How does a small helical protein hold on to a surface that is part greasy and part charged? The site on the mitomycin resistance protein from Cyanophyceae sets tryptophan rings beside acidic and basic side chains. A binder has to cover the nonpolar parts while leaving the polar groups with partners or access to water.

The target sequence is: MQKPLNEVKKLEDLPNIGKAISADLRSIGIDSPNQLKLREPLDIFNELASVMWHRHDPCLLDSLISAKRFLNGEAAQPWWHYTDERRILLKSYAKEKRNIEI

The starting design, a 93-residue minibinder, is: GYLSAEEYAELLAAAKSDEEKKRIIEKFFRQRMAEAEKNGNYELARALNEKSKKEFATMLLEYVNKDSDVTAEEIESAFNMFAYDKLAEYRSQ

Folding the sequences together gives this model.
């Protein structure tokens, strides 16, 4: 059962954030719901990908989107509710990255 | 035998009933359980069981039924996220 927003104290209290994802977030310095709220999900996702080079999990971004929207006052939803948003976000990012040359 | 994530995605796209989809998903899960043990990933193999298989099948069935365009990459990612949470829970006990 999802805790109401005013009872959320730690990362694991957020919808779709379990022990594995919370550990990942802590490894890049995100230790609290307030710290997570201040970050864009795509930026978090990309930073996690750079630290965990073996993990290519697009559905992780669905979970990050869900957690941020909940922190902004939206109802908790299963992470797959955000799949279309995530597909659009990643498609746009891949297009932007392809246009940047080194 | 062994099927690729692409072959599982094709089977799920062709399946016409929830029962058929659930059987395909459970076959996928059993294959991943067997691969974990074969590859020496014994903690993961122990973290995945009949209960977690049914939980995963319920979740993935809802995902696939909501979205007919679910890709092999997304199926694999859903499994990885599920499996890593189960592993983390197992390790915390």
């Amino acid at each position: 059962m999802q805790k109401p927003l005013n009872e959320v104290k730690k990362l694991e209290d957020l919808p779709n954030i379990g022990k594995a994802i919370s550990a990942d977030l802590r490894s890049i310095g995100i230790d609290s719901p307030n710290q997570l709220k201040l970050r864009e999900p795509l930026d978090i996702f990309n930073e996690l990908a750079s630290v965990m080079w073996h993990r290519h999990d697009p559905c992780l971004l669905d979970s990050l989107i869900s957690a941020k929207r909940f922190l902004n006052g939206e109802a908790a939803q299963p992470w797959w509710h955000y799949t279309d948003e995530r597909r659009i976000l990643l498609k746009s990012y891949a297009k932007e990255k392809r246009n940047i040359e080194i | 035998g062994y099927l690729s994530a692409e072959e599982y995605a094709e089977l799920l796209a062709a399946a016409k009933s929830d029962e058929e989809k659930k059987r395909i998903i459970e076959k996928f899960f059993r294959q991943r359980m067997a691969e974990a043990e074969k590859n020496g990933n014994y903690e993961l193999a122990r973290a995945l069981n009949e209960k977690s298989k049914k939980e995963f099948a319920t979740m993935l069935l809802e995902y696939v039924n909501k979205d007919s365009d679910v890709t092999a990459e997304e199926i694999e990612s859903a499994f990885n996220m599920f499996a890593y949470d189960k592993l983390a829970e197992y390790r915390s006990q």

All structures and effects on binding here are computational judgments from a modelled interface, not measurements. The binder meets the target through helix 4, helix 5 and the loop between them. Each mutant is built from, and compared with, the best design so far, called the reference.

How do E62Y and A78L together look for binding? Very poor: predicted binding deteriorates sharply. In the reference, binder Glu62 in helix 4 rests on the target's Trp80, and binder Ala78 in helix 5 on its Trp79. The mutant cannot be placed reliably. Leucine may crowd a space that fits alanine, but either change could be responsible.

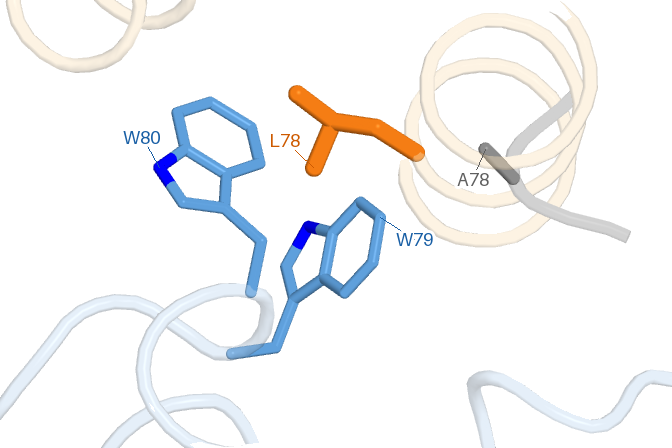
A78L is shown near the target's Trp79 and Trp80, with the old side chain gray, the new one orange and target residues blue. In every panel, a dashed line is a polar contact in that particular model; the text follows the consensus of the predictions, so the two can differ.

Would the Y63R mutant be a stronger or a weaker candidate for binding? Much weaker, by prediction. Binder Tyr63 in helix 4 lies against the target's Trp79, Trp80 and Thr83. Arginine trades that ring for a flexible, charged chain, but with no dependable model of the complex, the cause stays uncertain.

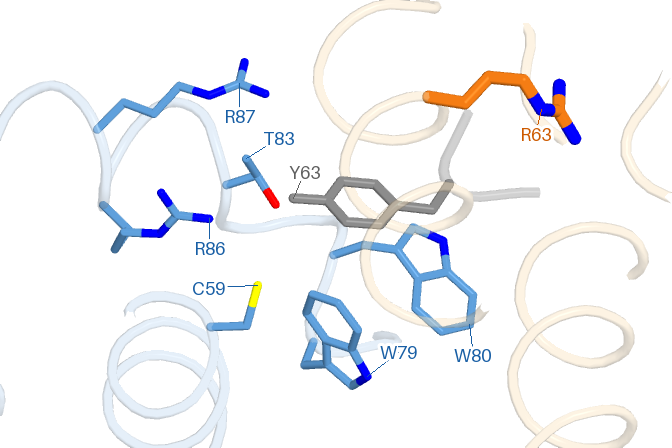
Y63R, laid onto the earlier design's pose, is shown with the target's Trp79, Trp80, Thr83, Arg86 and Arg87.

Does D85L weaken binding? Yes, severely in the prediction, and no clear binding arrangement emerges. Binder Asp85 in helix 5 hydrogen-bonds to the backbone of the target's Ala20. Leucine's side chain cannot do this, so it probably removes a polar anchor.

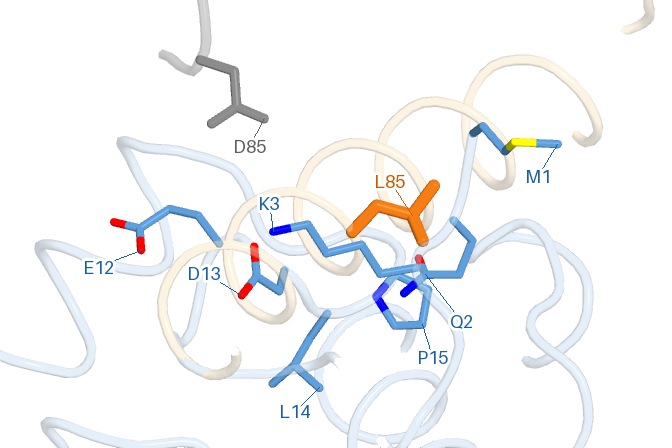
D85L, laid onto the earlier design's pose, is shown with target residues including Glu12, Asp13, Leu14 and Pro15.

D69Y would impair recognition of the target: true? True, predicted recognition suffers greatly, and the binder's position becomes uncertain. Binder Asp69 sits in the loop and only grazes the target's Arg87, too little contact to explain the loss.

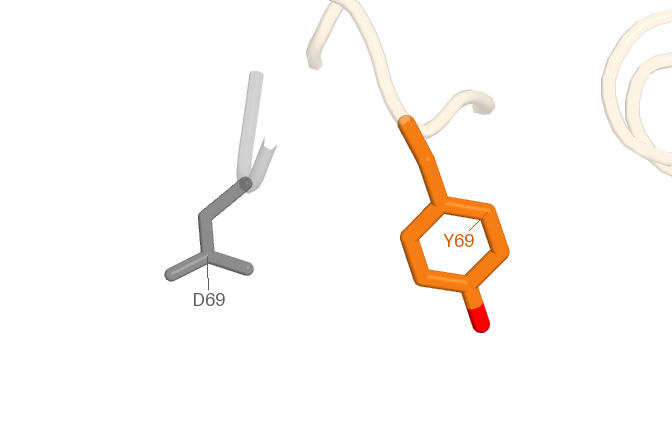
D69Y is laid onto the earlier design's pose, with no target residue close enough to draw.

Hypothetically, would Y84R make this binder worse or better? Better, as computed. Binder Tyr84 in helix 5 leans on the target's Arg55, whereas arginine lies against its Ala20 and forms a salt bridge with its Asp24. That charge pairing seems to outweigh the lost contacts, including one between binder Ala88 and target Ala20. This mutant becomes the reference.

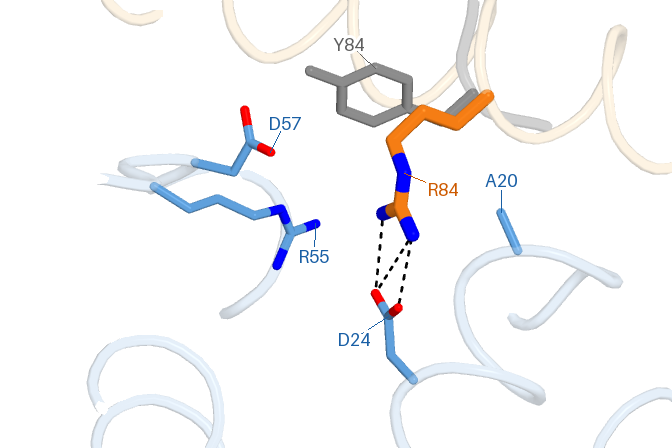
Y84R is shown with the target's Ala20, Asp24, Arg55 and Asp57.

How does the Y63L mutant fare against the reference? About equally in predicted binding. Like tyrosine, leucine covers the target's Trp79, Trp80 and Thr83, and binder Glu62 gains a hydrogen bond to Trp80. An aromatic ring appears dispensable here. The reference keeps Tyr63.

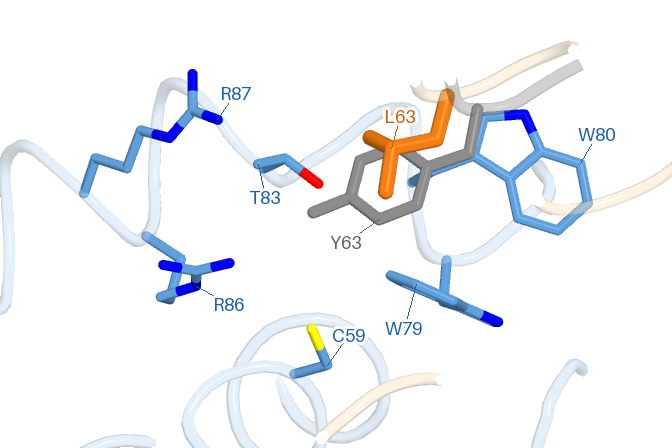
Y63L is shown with the target's Trp79, Trp80 and Thr83.

How does E74K look for binding? Very poor: computed binding falls steeply, with no trustworthy placement. Binder Glu74 in helix 5 rests against the target's Arg86 and forms salt bridges with both Arg86 and Arg87. Lysine presumably turns that attraction into repulsion.

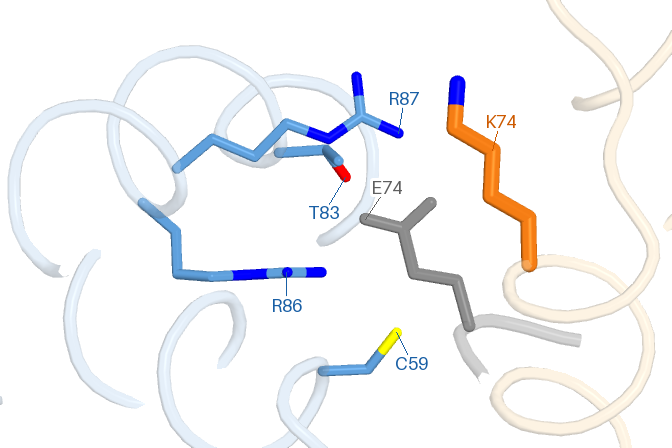
E74K is shown with the target's Thr83, Arg86 and Arg87.

Would a mutant with E74V and M81R be a stronger or a weaker candidate? Far weaker, the prediction suggests, and its position is unresolved. Valine cannot keep the salt bridges of binder Glu74. Arginine puts a charge where binder Met81, in helix 5, touches the target's nonpolar Cys59 and Leu60. Either could be costly.

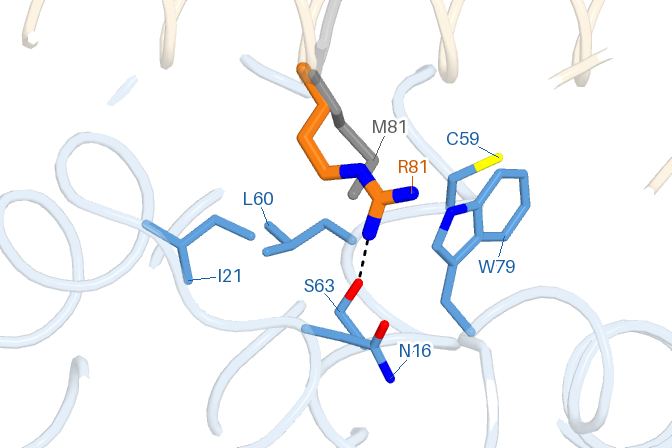
M81R is shown with the target's Ile21, Cys59, Leu60 and Trp79.

Does E74R weaken binding? Yes, the predicted loss is large, again without a credible complex. Every replacement of binder Glu74 so far removes the negative charge facing the target's Arg86 and Arg87, which suggests that this charge matters more than side-chain length.

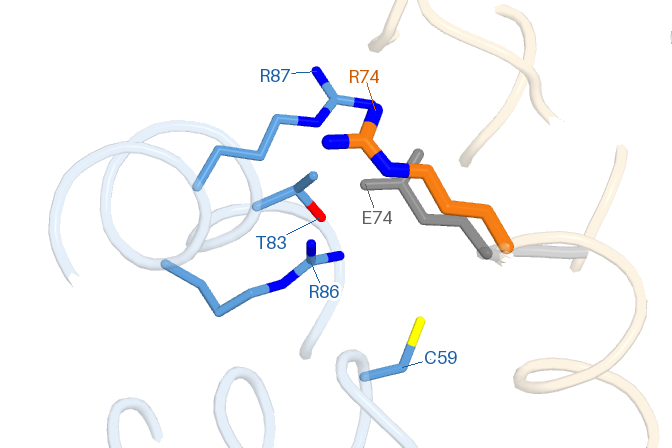
E74R, laid onto the earlier design's pose, is shown with the target's Arg86 and Arg87.

Y63L with A88D would impair recognition: true? True, and heavily so in the model. Binder Leu63 keeps the same contacts as when tried alone on this reference, which points to A88D in helix 5. Like alanine, binder Asp88 touches the target's Lys19, but it also hydrogen-bonds to the Ala20 backbone, while binder Asp85 loses its bond there. The two acids may compete, and a new bond from binder Ser92 to target Lys19 does not compensate.

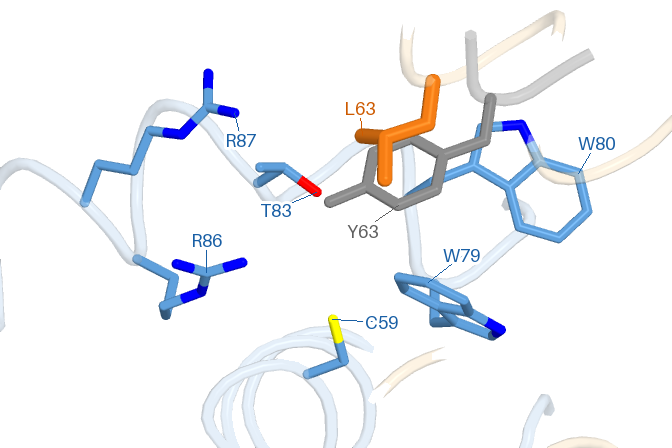
Y63L is shown with the target's Cys59, Trp79, Trp80 and Thr83.

Hypothetically, would R84L with E89K make the binder worse or better? Worse, by prediction. Binder Leu84 gives up the salt bridge to the target's Asp24 and merely brushes its Ala20 and His54. Binder position 89, also in helix 5, hardly reaches target Lys19 with either side chain. Binder Asp85 also loses its backbone bond. The missing polar links are a plausible cause, though the changes are not tested separately.

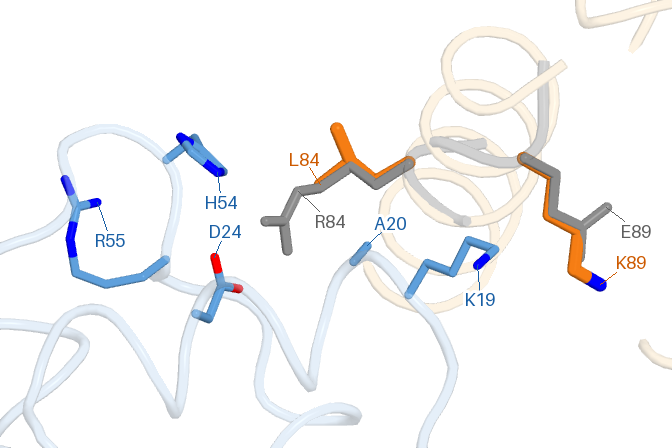
R84L and E89K are shown with the target's Lys19, Ala20, Asp24 and His54.

How does the D85E mutant compare with the reference? It is predicted to bind better. Aspartate bonds only to the backbone of target Ala20. Glutamate, one carbon longer, lies against the target's Gly18 and Ala20 and bonds to the backbone of Lys19, Ala20 and Ile21. These residues begin a helix, where free backbone NH groups suit a carboxylate, so the extra reach probably gives a better fit. The change is carried forward.

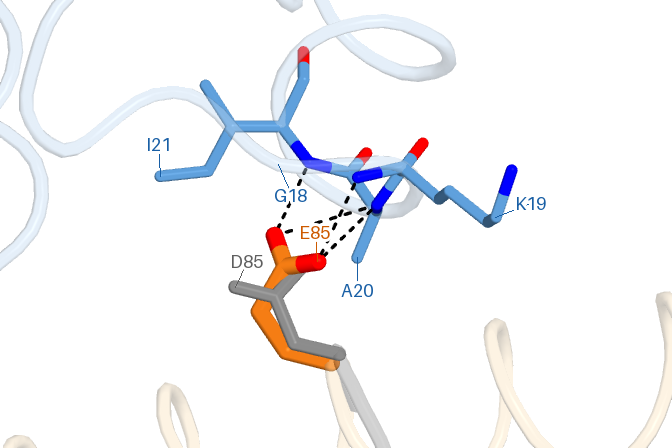
D85E is shown with the target's Gly18, Lys19, Ala20 and Ile21.

How do A9V and E62L look for binding? Promising: modelled binding improves. Binder position 9, in helix 1, has no lasting target contact before or after. Binder Leu62 rests on the target's Trp80 as glutamate does, but offers the ring a nonpolar surface. That may explain the gain, although a contribution from A9V cannot be excluded. Both changes join the reference.

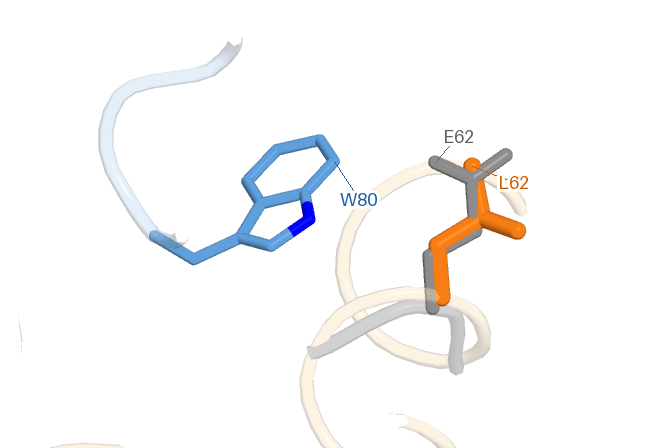
E62L is shown beside the target's Trp80.

Would E76D with M81F make a stronger or a weaker candidate? A much weaker one, as computed. Binder position 76 in helix 5 makes no persistent target contact with either acid. Binder Met81 now fits against the target's Ile21, Asp57 and Leu60, whereas phenylalanine meets its Ile21, Ser63 and Trp79, and binder Asn80 loses its hydrogen bond to target Asp57. The rigid ring may disturb the fit, but its effect is not isolated.

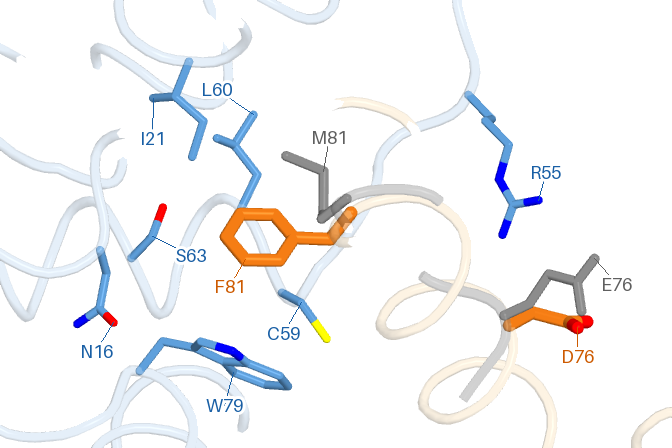
M81F and E76D are shown with the target's Ile21, Leu60, Ser63 and Trp79.

Do Y63W and A78E weaken binding? Yes, by a wide predicted margin. Binder Trp63 stays on the target's Trp79 and Trp80, reaches its Cys59 and hydrogen-bonds to its Thr83. Binder Glu78 touches target Trp79, as alanine does. A larger ring or a charge pressed against tryptophan could be at fault; the contacts do not settle which.

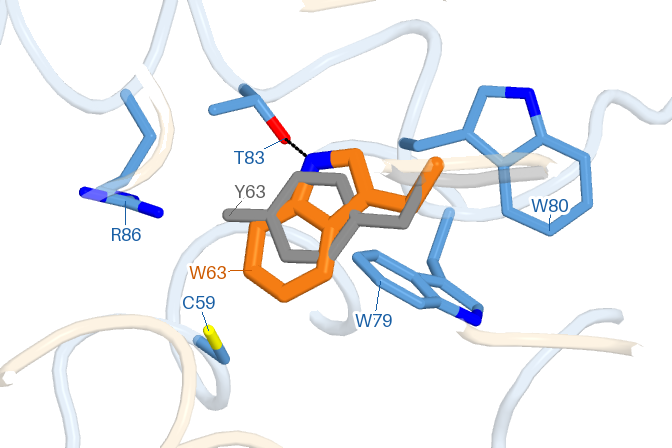
Y63W is shown with the target's Cys59, Trp79, Trp80 and Thr83.

S77V with N80F would impair recognition: true? True, predicted recognition drops sharply, and no convincing complex forms. In helix 5, binder Ser77 nestles against the target's Asp57, Pro58 and Cys59 and hydrogen-bonds to the Cys59 backbone, while binder Asn80 bonds to Asp57. Neither new side chain can make such bonds, so either loss may matter.

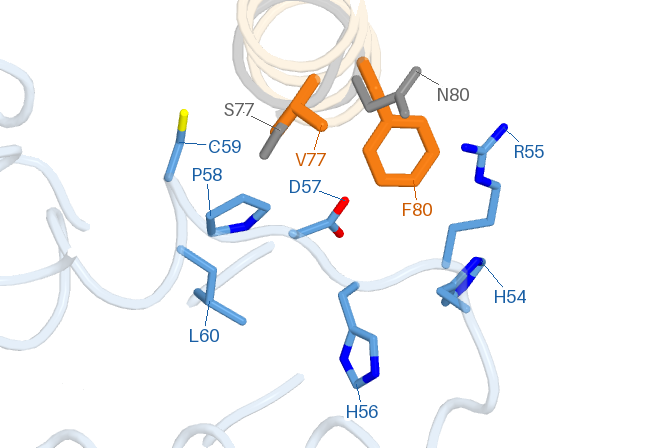
S77V and N80F are shown with the target's Asp57, Pro58 and Cys59.

Hypothetically, would Y63R make the present reference worse or better? Neither, in this prediction. Binder Arg63 keeps contact with the target's Trp79 and Trp80 and hydrogen-bonds to its Thr83, but approaches the like charges of its Arg86 and Arg87. The backbone of binder Asp69 gains a bond to target Arg87. Since the same change is very costly in the starting design, the improved interface may now absorb it. Tyr63 stays.

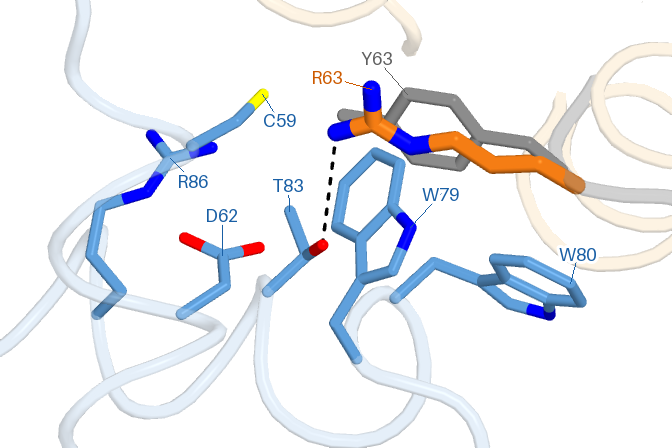
Y63R is shown with the target's Trp79, Trp80, Thr83 and Arg86.

How does the K66Y mutant fare against the reference? Better, in modelled binding. Binder Lys66 in helix 4 now only skims the target's Trp80, whereas tyrosine lies against both Trp80 and His81. Its broad ring probably covers this aromatic edge more fully. The backbone of binder Asp69 also gains a hydrogen bond to target Arg87. The change is kept.

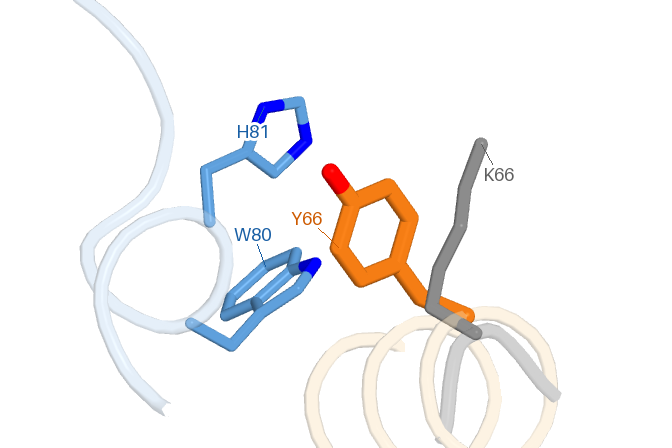
K66Y is shown with the target's Trp80 and His81.

How does E73D look for binding? Unremarkable, with predicted binding about the same. Binder Glu73 in helix 5 touches the target's Pro58, and the shorter aspartate keeps no regular target contact. That touch seems to contribute little. The reference keeps Glu73.

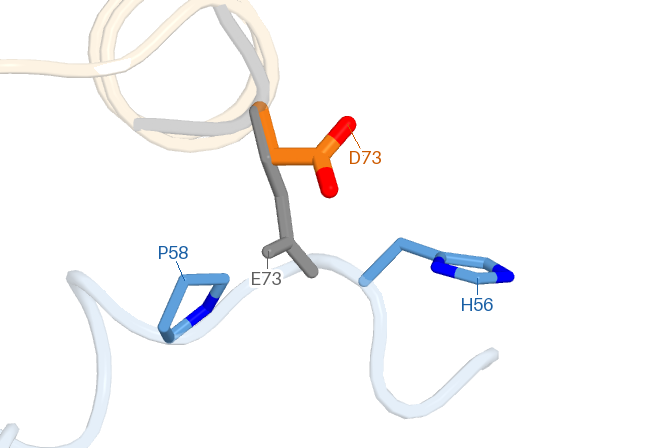
E73D is shown with the target's His56 and Pro58.

The best design overall carries A9V, E62L, K66Y, Y84R and D85E. Its interface is modelled with confidence, and it is predicted to bind far better than the start.

Its sequence is: GYLSAEEYVELLAAAKSDEEKKRIIEKFFRQRMAEAEKNGNYELARALNEKSKKEFATMLLLYVNYDSDVTAEEIESAFNMFAREKLAEYRSQ

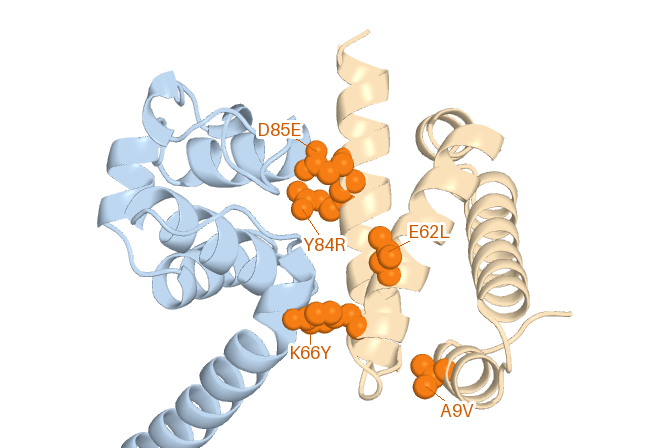
The whole final complex shows the target in pale blue, the binder in pale orange and side chains that differ from the start as orange spheres.

For this target, the predictions favor nonpolar and aromatic cover over its Trp79, Trp80 and His81, supplied by binder Met59, Leu62, Tyr63 and Tyr66. Binder position 63 accepts leucine, but arginine only in an improved background. They also favor well-placed charges: binder Glu74 against target Arg86 and Arg87, binder Arg84 against target Asp24, and binder Glu85 on the backbone of target Lys19 to Ile21.

Between these anchors, the predictions support keeping the binder's Ser77 and Asn80 for hydrogen bonds, a small Ala78 and a flexible Met81, though that evidence comes from paired changes. In the binder, they argue against a positive charge at 74, leucine at 85, a second acid at 88 beside Asp85, and tyrosine at loop position 69.